The target is a DUF1858 domain-containing protein from Eubacteriales.

Target sequence: MDLKRNQITVGELLDHPGARAVFQRRFPMLMKHPMLGAARTITLEQILSVAQAYVPQKKIDETLSELRRA

Starting minibinder sequence: NSPEQKEREEELYIQAVLSHVFSALWEIYLRKLREFRRAKGFGAPVSPAEKIAVLKEALKEYKEREAEIPKEVQAAARADLEEILAQ

Here is the predicted structure of the unmutated complex.
Amino acid sequence: MDLKRNQITVGELLDHPGARAVFQRRFPMLMKHPMLGAARTITLEQILSVAQAYVPQKKIDETLSELRRA
Amino acid sequence: NSPEQKEREEELYIQAVLSHVFSALWEIYLRKLREFRRAKGFGAPVSPAEKIAVLKEALKEYKEREAEIPKEVQAAARADLEEILAQ
């Protein structure tokens, strides 16, 4: 899917069945997090800015690649 | 101690770390939301747009404190992993 130069929102990703499946497979604990509803307005760029400190870049790149193919 | 067990432990650790990162962000958001409500007046409703603005401020504070936060997050994630592996 088109990630809109990472401006796509978490809400848009979760509403897309293919992208939702990617997140459910790769980050199942996050899909259960209480913040998920509030996070729907956060962009992919903003999530990546936080996640990059903790998640190996290889895993980030693989996730983005799968989202683009969804 | 197999390679497969080490890989599984790393995956669990990453998920625990991310869960604690978002919990830390959530705690900042809730505190800022309480502060926003207090300033606006008790009982005043908070619009969706105001919640988005408060969440953006919480993300900004998280990023400013990020050098401090990773130690707490890593310690909490390791504790979770140890608890899971002990079961």
């Amino acid at each position: 899917m088109d990630l809109k130069r990472n401006q796509i929102t978490v809400g848009e990703l979760l509403d897309h069945p293919g992208a939702r499946a990617v997140f459910q497979r790769r980050f199942p604990m996050l899909m259960k997090h209480p913040m998920l509803g509030a996070a729907r307005t956060i962009t992919l760029e903003q999530i990546l800015s936080v996640a990059q400190a903790y998640v190996p870049q290889k895993k980030i790149d693989e996730t983005l690649s799968e989202l683009r193919r969804a | 101690n197999s390679p497969e067990q080490k890989e599984r432990e790393e995956e669990l650790y990453i998920q625990a770390v991310l869960s604690h990162v978002f919990s830390a962000l959530w705690e900042i958001y809730l505190r800022k939301l309480r502060e926003f409500r207090r300033a606006k007046g008790f009982g005043a409703p908070v619009s969706p747009a105001e919640k988005i603005a408060v969440l953006k401020e919480a993300l900004k504070e998280y990023k400013e404190r990020e050098a401090e936060i990773p130690k707490e997050v890593q310690a909490a994630a390791r504790a979770d992993l140890e608890e899971i592996l002990a079961q």

Every structure and effect on binding described here comes from a prediction model, so each is a plausible guess and not a measurement.

## Round 1: Q15I and I52T

Problem: On the binder's first helix, Q15 rests against target P28 and M29 and hydrogen-bonds to the M29 backbone. On its second helix, I52 touches target T41. What happens with Q15I and I52T together?

Solution: The pair is predicted to be neutral, so the starting sequence remains the working design. I15 keeps only the contact with target M29, while T52 hydrogen-bonds to target T41. Either both swaps matter little or their effects cancel.

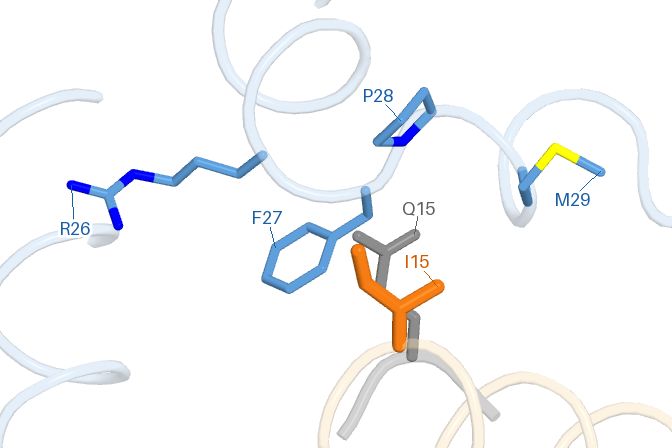
Q15I beside target R26, F27, P28 and M29, with the old side chain in gray, the new one in orange and target residues in blue. These views use one predicted model apiece and draw its polar contacts as dashes; the text counts only contacts that most of the models share.

## Round 2: V17Q and S19Y

Problem: In the binder's first helix, V17 leans on target Y54, and S19 makes a backbone hydrogen bond to target H33. How do the larger side chains of V17Q and S19Y fare?

Solution: They are predicted to improve binding, and both enter the working design. Q17 stays against target Y54, while Y19 keeps the backbone bond and lies against target M29 and H33. Binder V21, W26 and V73 gain contacts, though L18 and Y62 give some up. Broader coverage of the target may explain the gain, but neither swap can be credited alone.

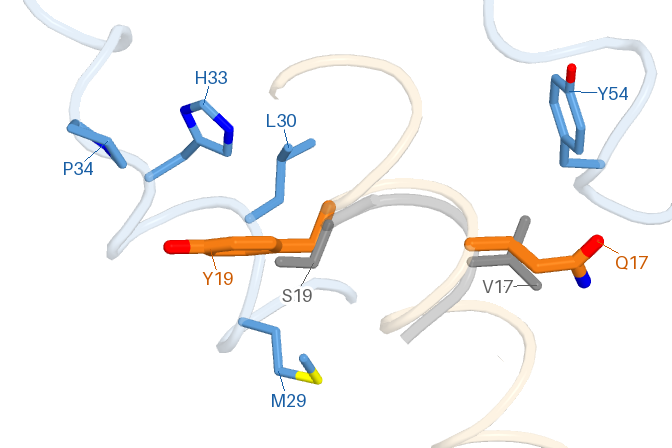
V17Q and S19Y with target M29, H33 and Y54.

## Round 3: L25D and E66D

Problem: Binder L25, in the first helix, sits against target M35. Binder E66, in the second, only grazes target S49. What do L25D and E66D do?

Solution: Predicted binding is severely impaired, and the swaps are dropped. The model cannot place this variant reliably, so there are no new contacts to read. L25D is the likelier cause, since taking a charged group out of water to face a methionine is costly, but the two swaps are not separated.

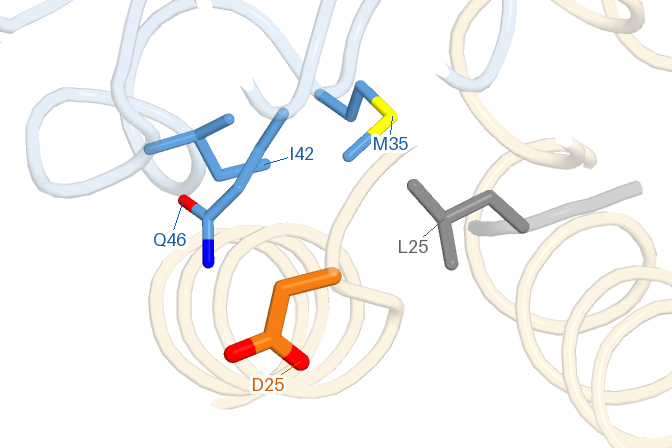
L25D laid onto the earlier design's pose, near target M35, I42 and Q46.

## Round 4: L55M

Problem: L55, on the binder's second helix, makes a hydrophobic contact with target I42. Does the longer, unbranched side chain of L55M make a difference?

Solution: The swap is predicted to be neutral and is not kept. M55 touches the same isoleucine, which suggests that either nonpolar side chain can cover this spot.

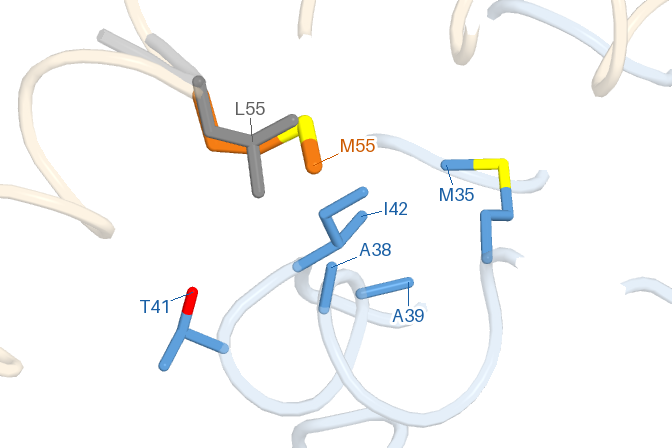
L55M among target M35, A38, A39, T41 and I42.

## Round 5: L25I and W26V

Problem: Binder L25 touches target M35, and its neighbor W26 spreads over target H33, M35 and A38. What follows from L25I and W26V?

Solution: The combination is predicted to be deleterious and is set aside. I25 leaves target M35 and only brushes target V50, while V26 reaches just M35. Both new side chains branch close to the backbone, which probably limits their reach and suits a helix less well. Staying hydrophobic does not seem to be enough.

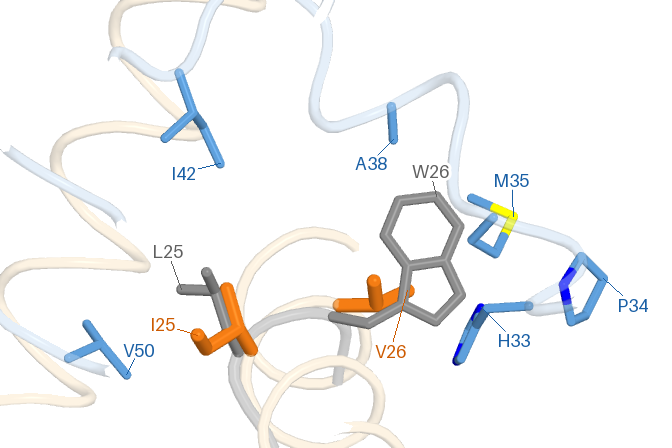
L25I and W26V with target H33, M35, A38 and V50.

## Round 6: Y62K

Problem: The ring of Y62, on the binder's second helix, lies against target V50. How does the design respond to Y62K?

Solution: This swap is predicted to impair binding greatly, so Y62 stays. K62 hardly reaches target Y54. Binder V21 also loses target V50, and binder K63 loses its bond to the target S49 backbone, although a few contacts appear elsewhere. A flexible, charged lysine is probably a poor substitute for a broad ring over a nonpolar valine.

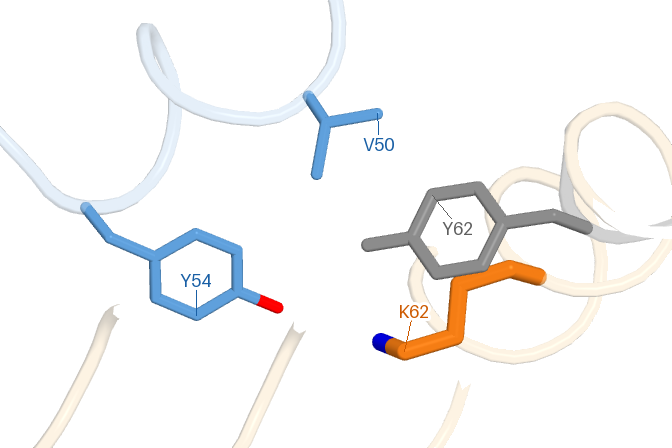
Y62K next to target V50 and Y54.

## Round 7: K56Q

Problem: Binder K56, also in the second helix, has no lasting contact with the target. What comes of K56Q?

Solution: The change is predicted to be beneficial and joins the working design. Q56 forms a hydrogen bond with target Q46. An amide can both donate and accept hydrogen bonds, so it plausibly makes a better partner for that glutamine than the long, mobile lysine does.

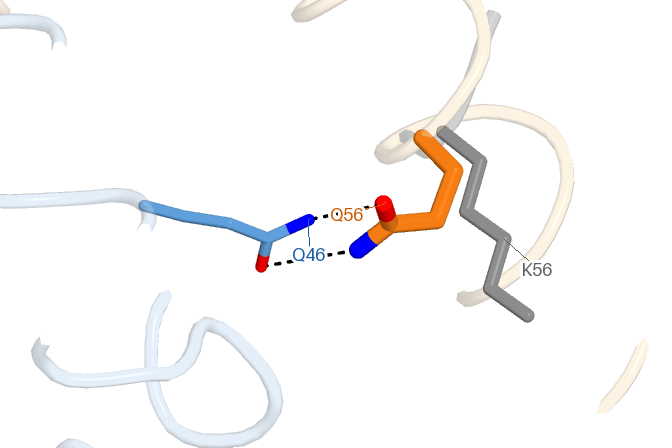
K56Q and target Q46.

## Round 8: P70K

Problem: Further along the binder's second helix, P70 rests on target Y54. What is the effect of P70K?

Solution: Binding is predicted to improve, and K70 is carried forward. The lysine still lies against target Y54 and adds a hydrogen bond to the target A53 backbone, while a few first-helix contacts fade. The new bond need not be the cause: removing a proline may ease the helix, and a long side chain may fit the ring better.

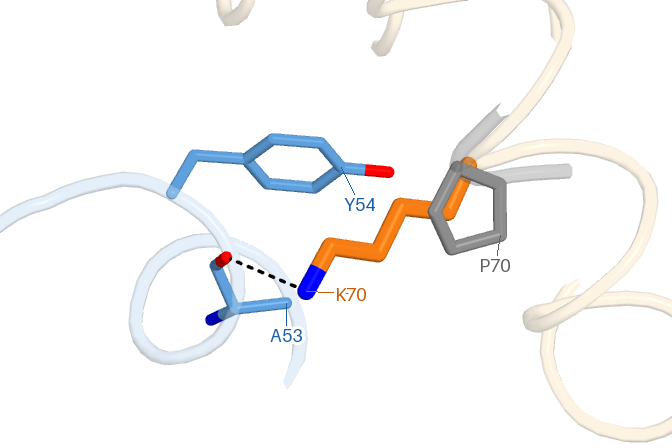
P70K beside target A53 and Y54.

## Round 9: Y19Q

Problem: Binder Y19 covers target M29 and H33. What happens when Y19Q trades its ring for an amide?

Solution: The predicted effect is neutral, and the working design keeps Y19. Q19 touches only target M29. Binder Q15 loses its contacts with target P28 and M29, while binder F22 and Y29 pick up target M35 and A38, respectively. The ring appears dispensable here, perhaps because packing shifts along the helix.

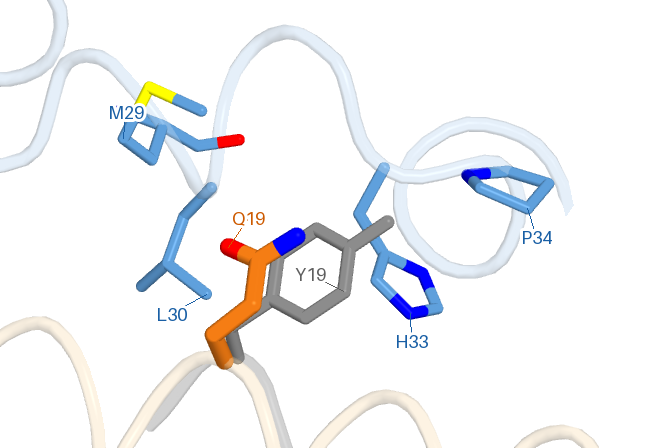
Y19Q with target M29, L30, H33 and P34.

## Round 10: Q15N

Problem: Binder Q15 touches target P28 and M29 and bonds to the latter's backbone. Does shortening it with Q15N matter?

Solution: Predicted binding is essentially unchanged, so Q15 remains. N15 hydrogen-bonds to the backbone of target R26 and sits against target F27 and M29. This stretch seems to offer an amide several roughly equivalent arrangements.

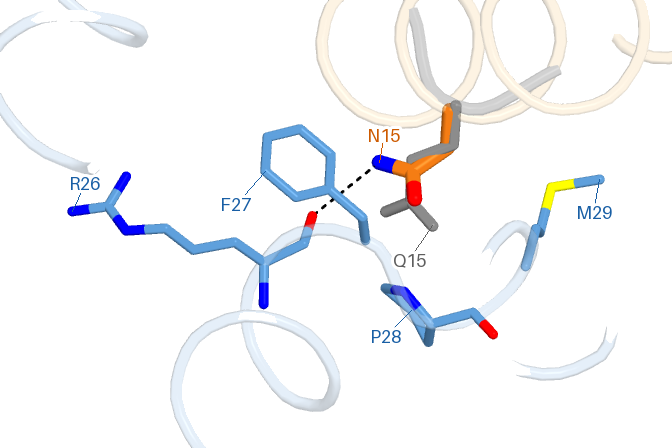
Q15N near target R26, F27, P28 and M29.

## Round 11: A16L and V21A

Problem: In the binder's first helix, A16 scarcely reaches target M29, and V21 contacts target Y54. A16L enlarges one side chain and V21A shrinks the other. What is the net result?

Solution: Together they are predicted to be beneficial, and the working design takes both. L16 settles against target M29, and A21 still touches target Y54. Binder L18 gains target Y54, and binder F22 gains target M35. Leucine may supply missing hydrophobic surface while the small, helix-friendly alanine lets its neighbors approach, but their separate shares are unknown.

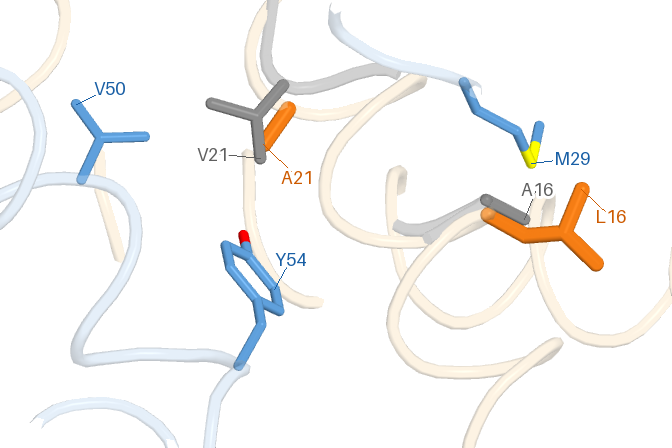
A16L and V21A with target M29, V50 and Y54.

## Round 12: Q15G

Problem: Binder Q15 now bonds to the target R26 backbone and touches target M29. What if Q15G removes the side chain altogether?

Solution: Even this is predicted to be neutral, and it is not adopted. G15 makes only glancing contact with target M29. The glutamine's hydrogen bond is probably worth little, as often happens when water can satisfy the same groups.

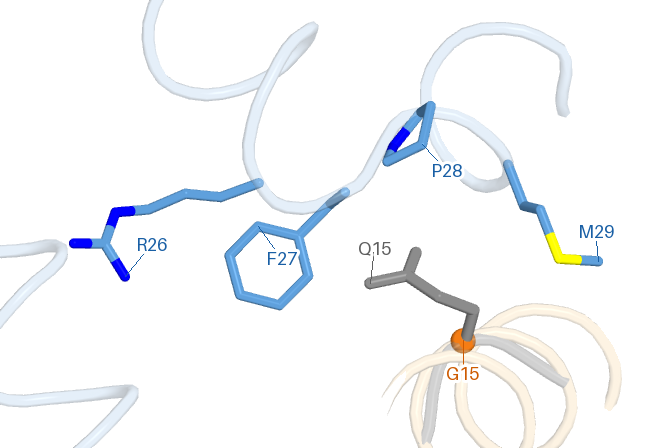
Q15G alongside target R26, F27, P28 and M29.

## Round 13: E11Q

Problem: E11, early in the binder's first helix, forms a salt bridge with target K59. How does E11Q, similar in shape but uncharged, compare?

Solution: No real change in binding is predicted, and E11 stays. Q11 hydrogen-bonds to the same lysine, so a polar partner seems sufficient without the negative charge.

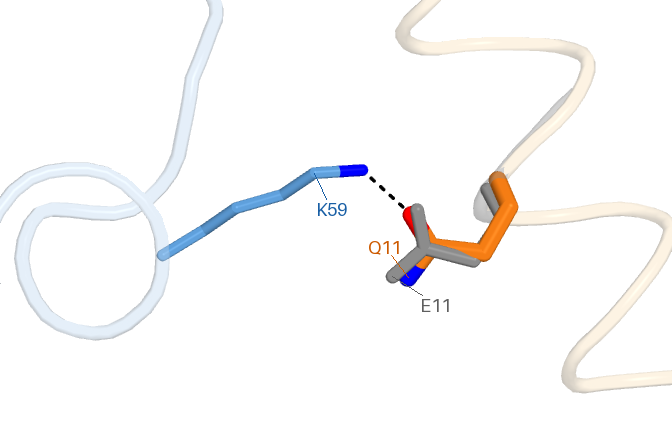
E11Q facing target K59.

## Round 14: Q15N and W26R

Problem: Binder Q15 meets target R26 and M29, while binder W26 spans target H33, P34, M35 and A38. What do Q15N and W26R do together?

Solution: The prediction is neutral, leaving the working design as it is. N15 touches target M29 and bonds to its backbone, and R26 lies along target P34 and M35. Binder Y29 gains target M35 and A38, though binder F22 loses M35. Arginine's hydrocarbon stem, helped by that tyrosine, may replace much of the tryptophan's surface.

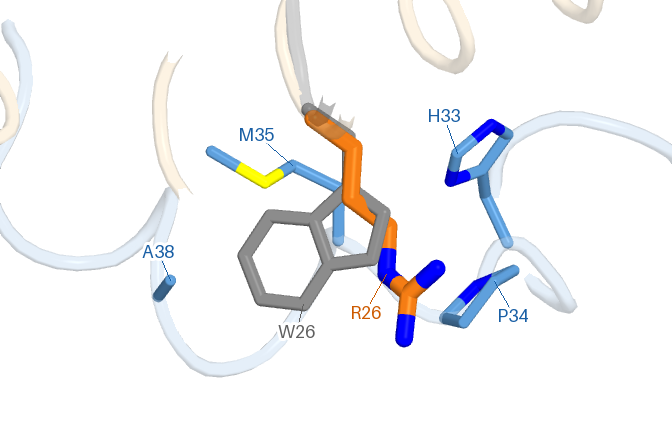
W26R with target H33, P34, M35 and A38.

## Round 15: Q17I and Q56D

Problem: Binder Q17 rests against target Y54, and binder Q56 hydrogen-bonds to target Q46. Where do Q17I and Q56D take the design?

Solution: They are predicted to be strongly deleterious, and neither is kept. I17 and D56 retain the same partners, so their own contacts do not explain the drop. Elsewhere, binder E11 loses its salt bridge and binder L18 loses target L30 and Y54, while binder F22 and W26 gain target A39. The binder may have shifted, and either swap could be responsible.

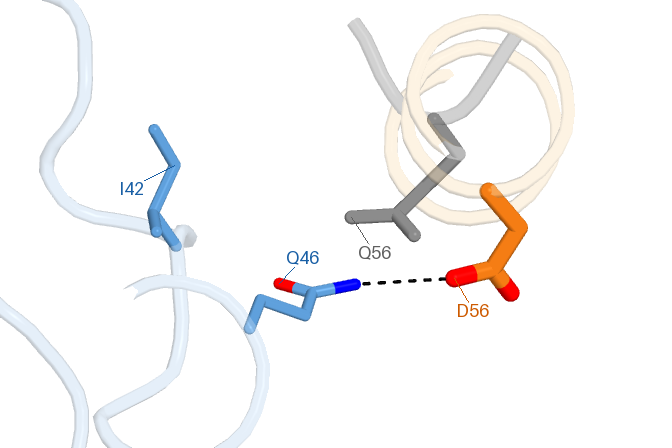
Q56D near target I42 and Q46.

## Round 16: K70M and Q74T

Problem: On the binder's second helix, K70 lies against target Y54 and bonds to the target A53 backbone, while Q74 just skims that tyrosine. What about K70M and Q74T?

Solution: Binding is predicted to hold level, and the swaps are not carried forward. M70 keeps the contact with target Y54 without the hydrogen bond, and T74 remains marginal. This suggests that the gain in round 8 owes more to a long side chain, or to removing proline, than to the bond.

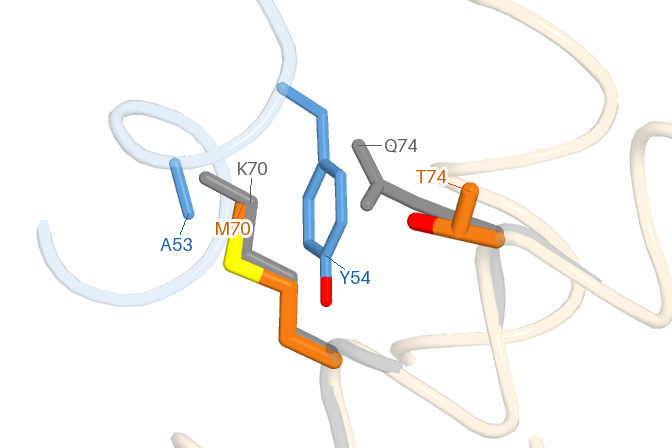
K70M and Q74T beside target A53 and Y54.

## Round 17: I14L and Y62F

Problem: I14, in the binder's first helix, touches target loop residues V55 and P56, and binder Y62 covers target V50. How do I14L and Y62F turn out?

Solution: The pair is predicted to impair binding and is discarded. L14 keeps target V55 but exchanges P56 for K59, and F62 still covers target V50. Binder L18 again loses target L30 and Y54, and binder W26 loses target P34. The altered branching or the missing hydroxyl may disturb how the helices sit, but this round cannot tell which.

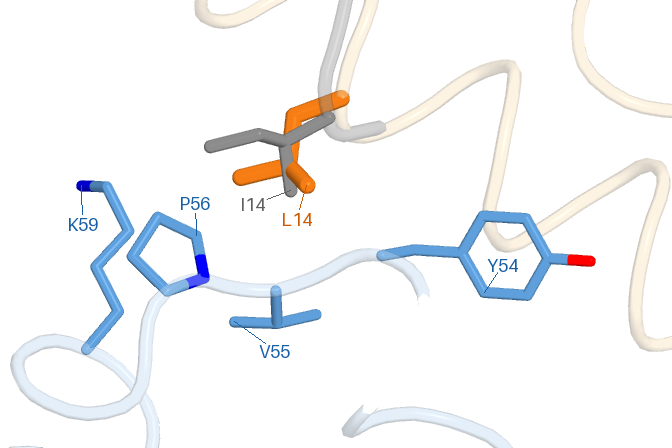
I14L among target Y54, V55, P56 and K59.

## Round 18: Q15N and W26E

Problem: Binder Q15 contacts target R26 and M29, and binder W26 lies across target H33, P34, M35 and A38. What results when Q15N is paired with the acidic W26E?

Solution: This pairing is predicted to be neutral, so the working design is unchanged. N15 bonds to the backbones of target R26 and M29, and E26 touches target H33 and M35. Binder F22 loses some packing, while binder Y29, Y62 and K63 gain contacts that may compensate. At least alongside N15, position 26 appears to accept a long side chain of either charge.

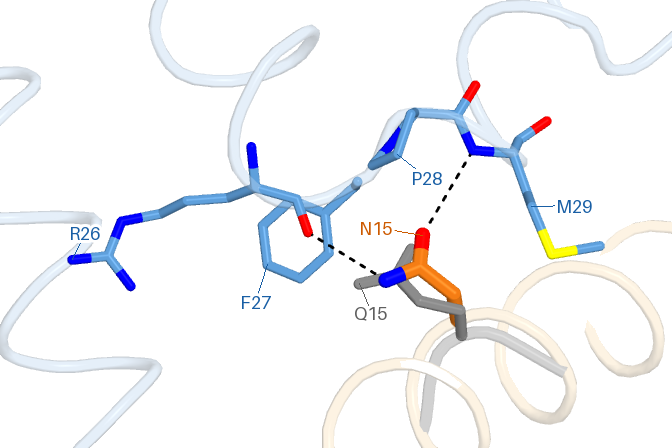
Q15N with target R26, F27, P28 and M29.

## Round 19: S23Y

Problem: S23, in the binder's first helix, hydrogen-bonds to target H33 through both backbone and side chain. What does the much bulkier S23Y do?

Solution: Its predicted effect is neutral, and S23 is retained. Y23 keeps the backbone bond and rests on target H33 and P34. Binder Y19 gains target P34, but binder W26 loses target H33 and A38. The new ring seems to redistribute contact more than add to it.

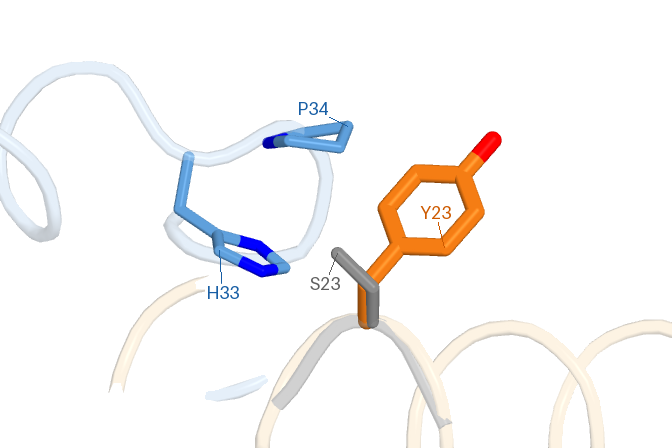
S23Y next to target H33 and P34.

## What the predictions favor

The best design overall is the working design from round 11. It carries A16L, V17Q, S19Y, V21A, K56Q and P70K, has a confidently modelled interface, and is predicted to bind far better than the start.

Final sequence: NSPEQKEREEELYIQLQLYHAFSALWEIYLRKLREFRRAKGFGAPVSPAEKIAVLQEALKEYKEREAEIKKEVQAAARADLEEILAQ

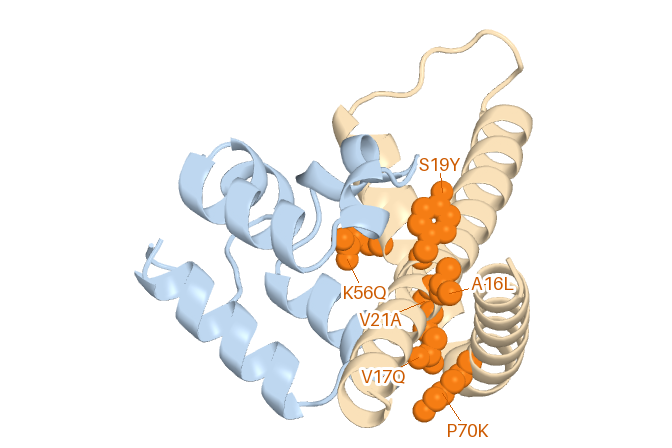
The whole final complex, with the target in pale blue, the binder in pale orange and the side chains that differ from the start as orange spheres.

The predictions favor a closely fitted hydrophobic center. Binder L18 meets target F27, L30, A51, Y54 and V55, and binder F22 meets target L30, H33, M35, I47 and V50. Neither is swapped, so their importance is inferred from contacts alone. Around them, the favored binder has an aromatic ring at 62 over target V50, leucine at 25 against target M35, and isoleucine at 14 by target V55 and P56. Of these three positions, only 62 is tested alone.

The predicted gains come with glutamine at 56 facing target Q46 and a long side chain in place of proline at 70 beside target Y54. Two pairs also help: leucine at 16 with alanine at 21, and glutamine at 17 with tyrosine at 19. Each pair adds contact with target M29 while staying on target Y54.

Binder position 15 tolerates everything tried, and 11, 19, 23 and 55 each accept an alternative. Position 26 takes arginine or glutamate in the pairs tested. The predictions argue against lysine at 62 and against the combinations L25D with E66D, L25I with W26V, Q17I with Q56D, and I14L with Y62F. Overall, they favor preserving the fit of the nonpolar center over holding on to any one hydrogen bond or salt bridge at its edge.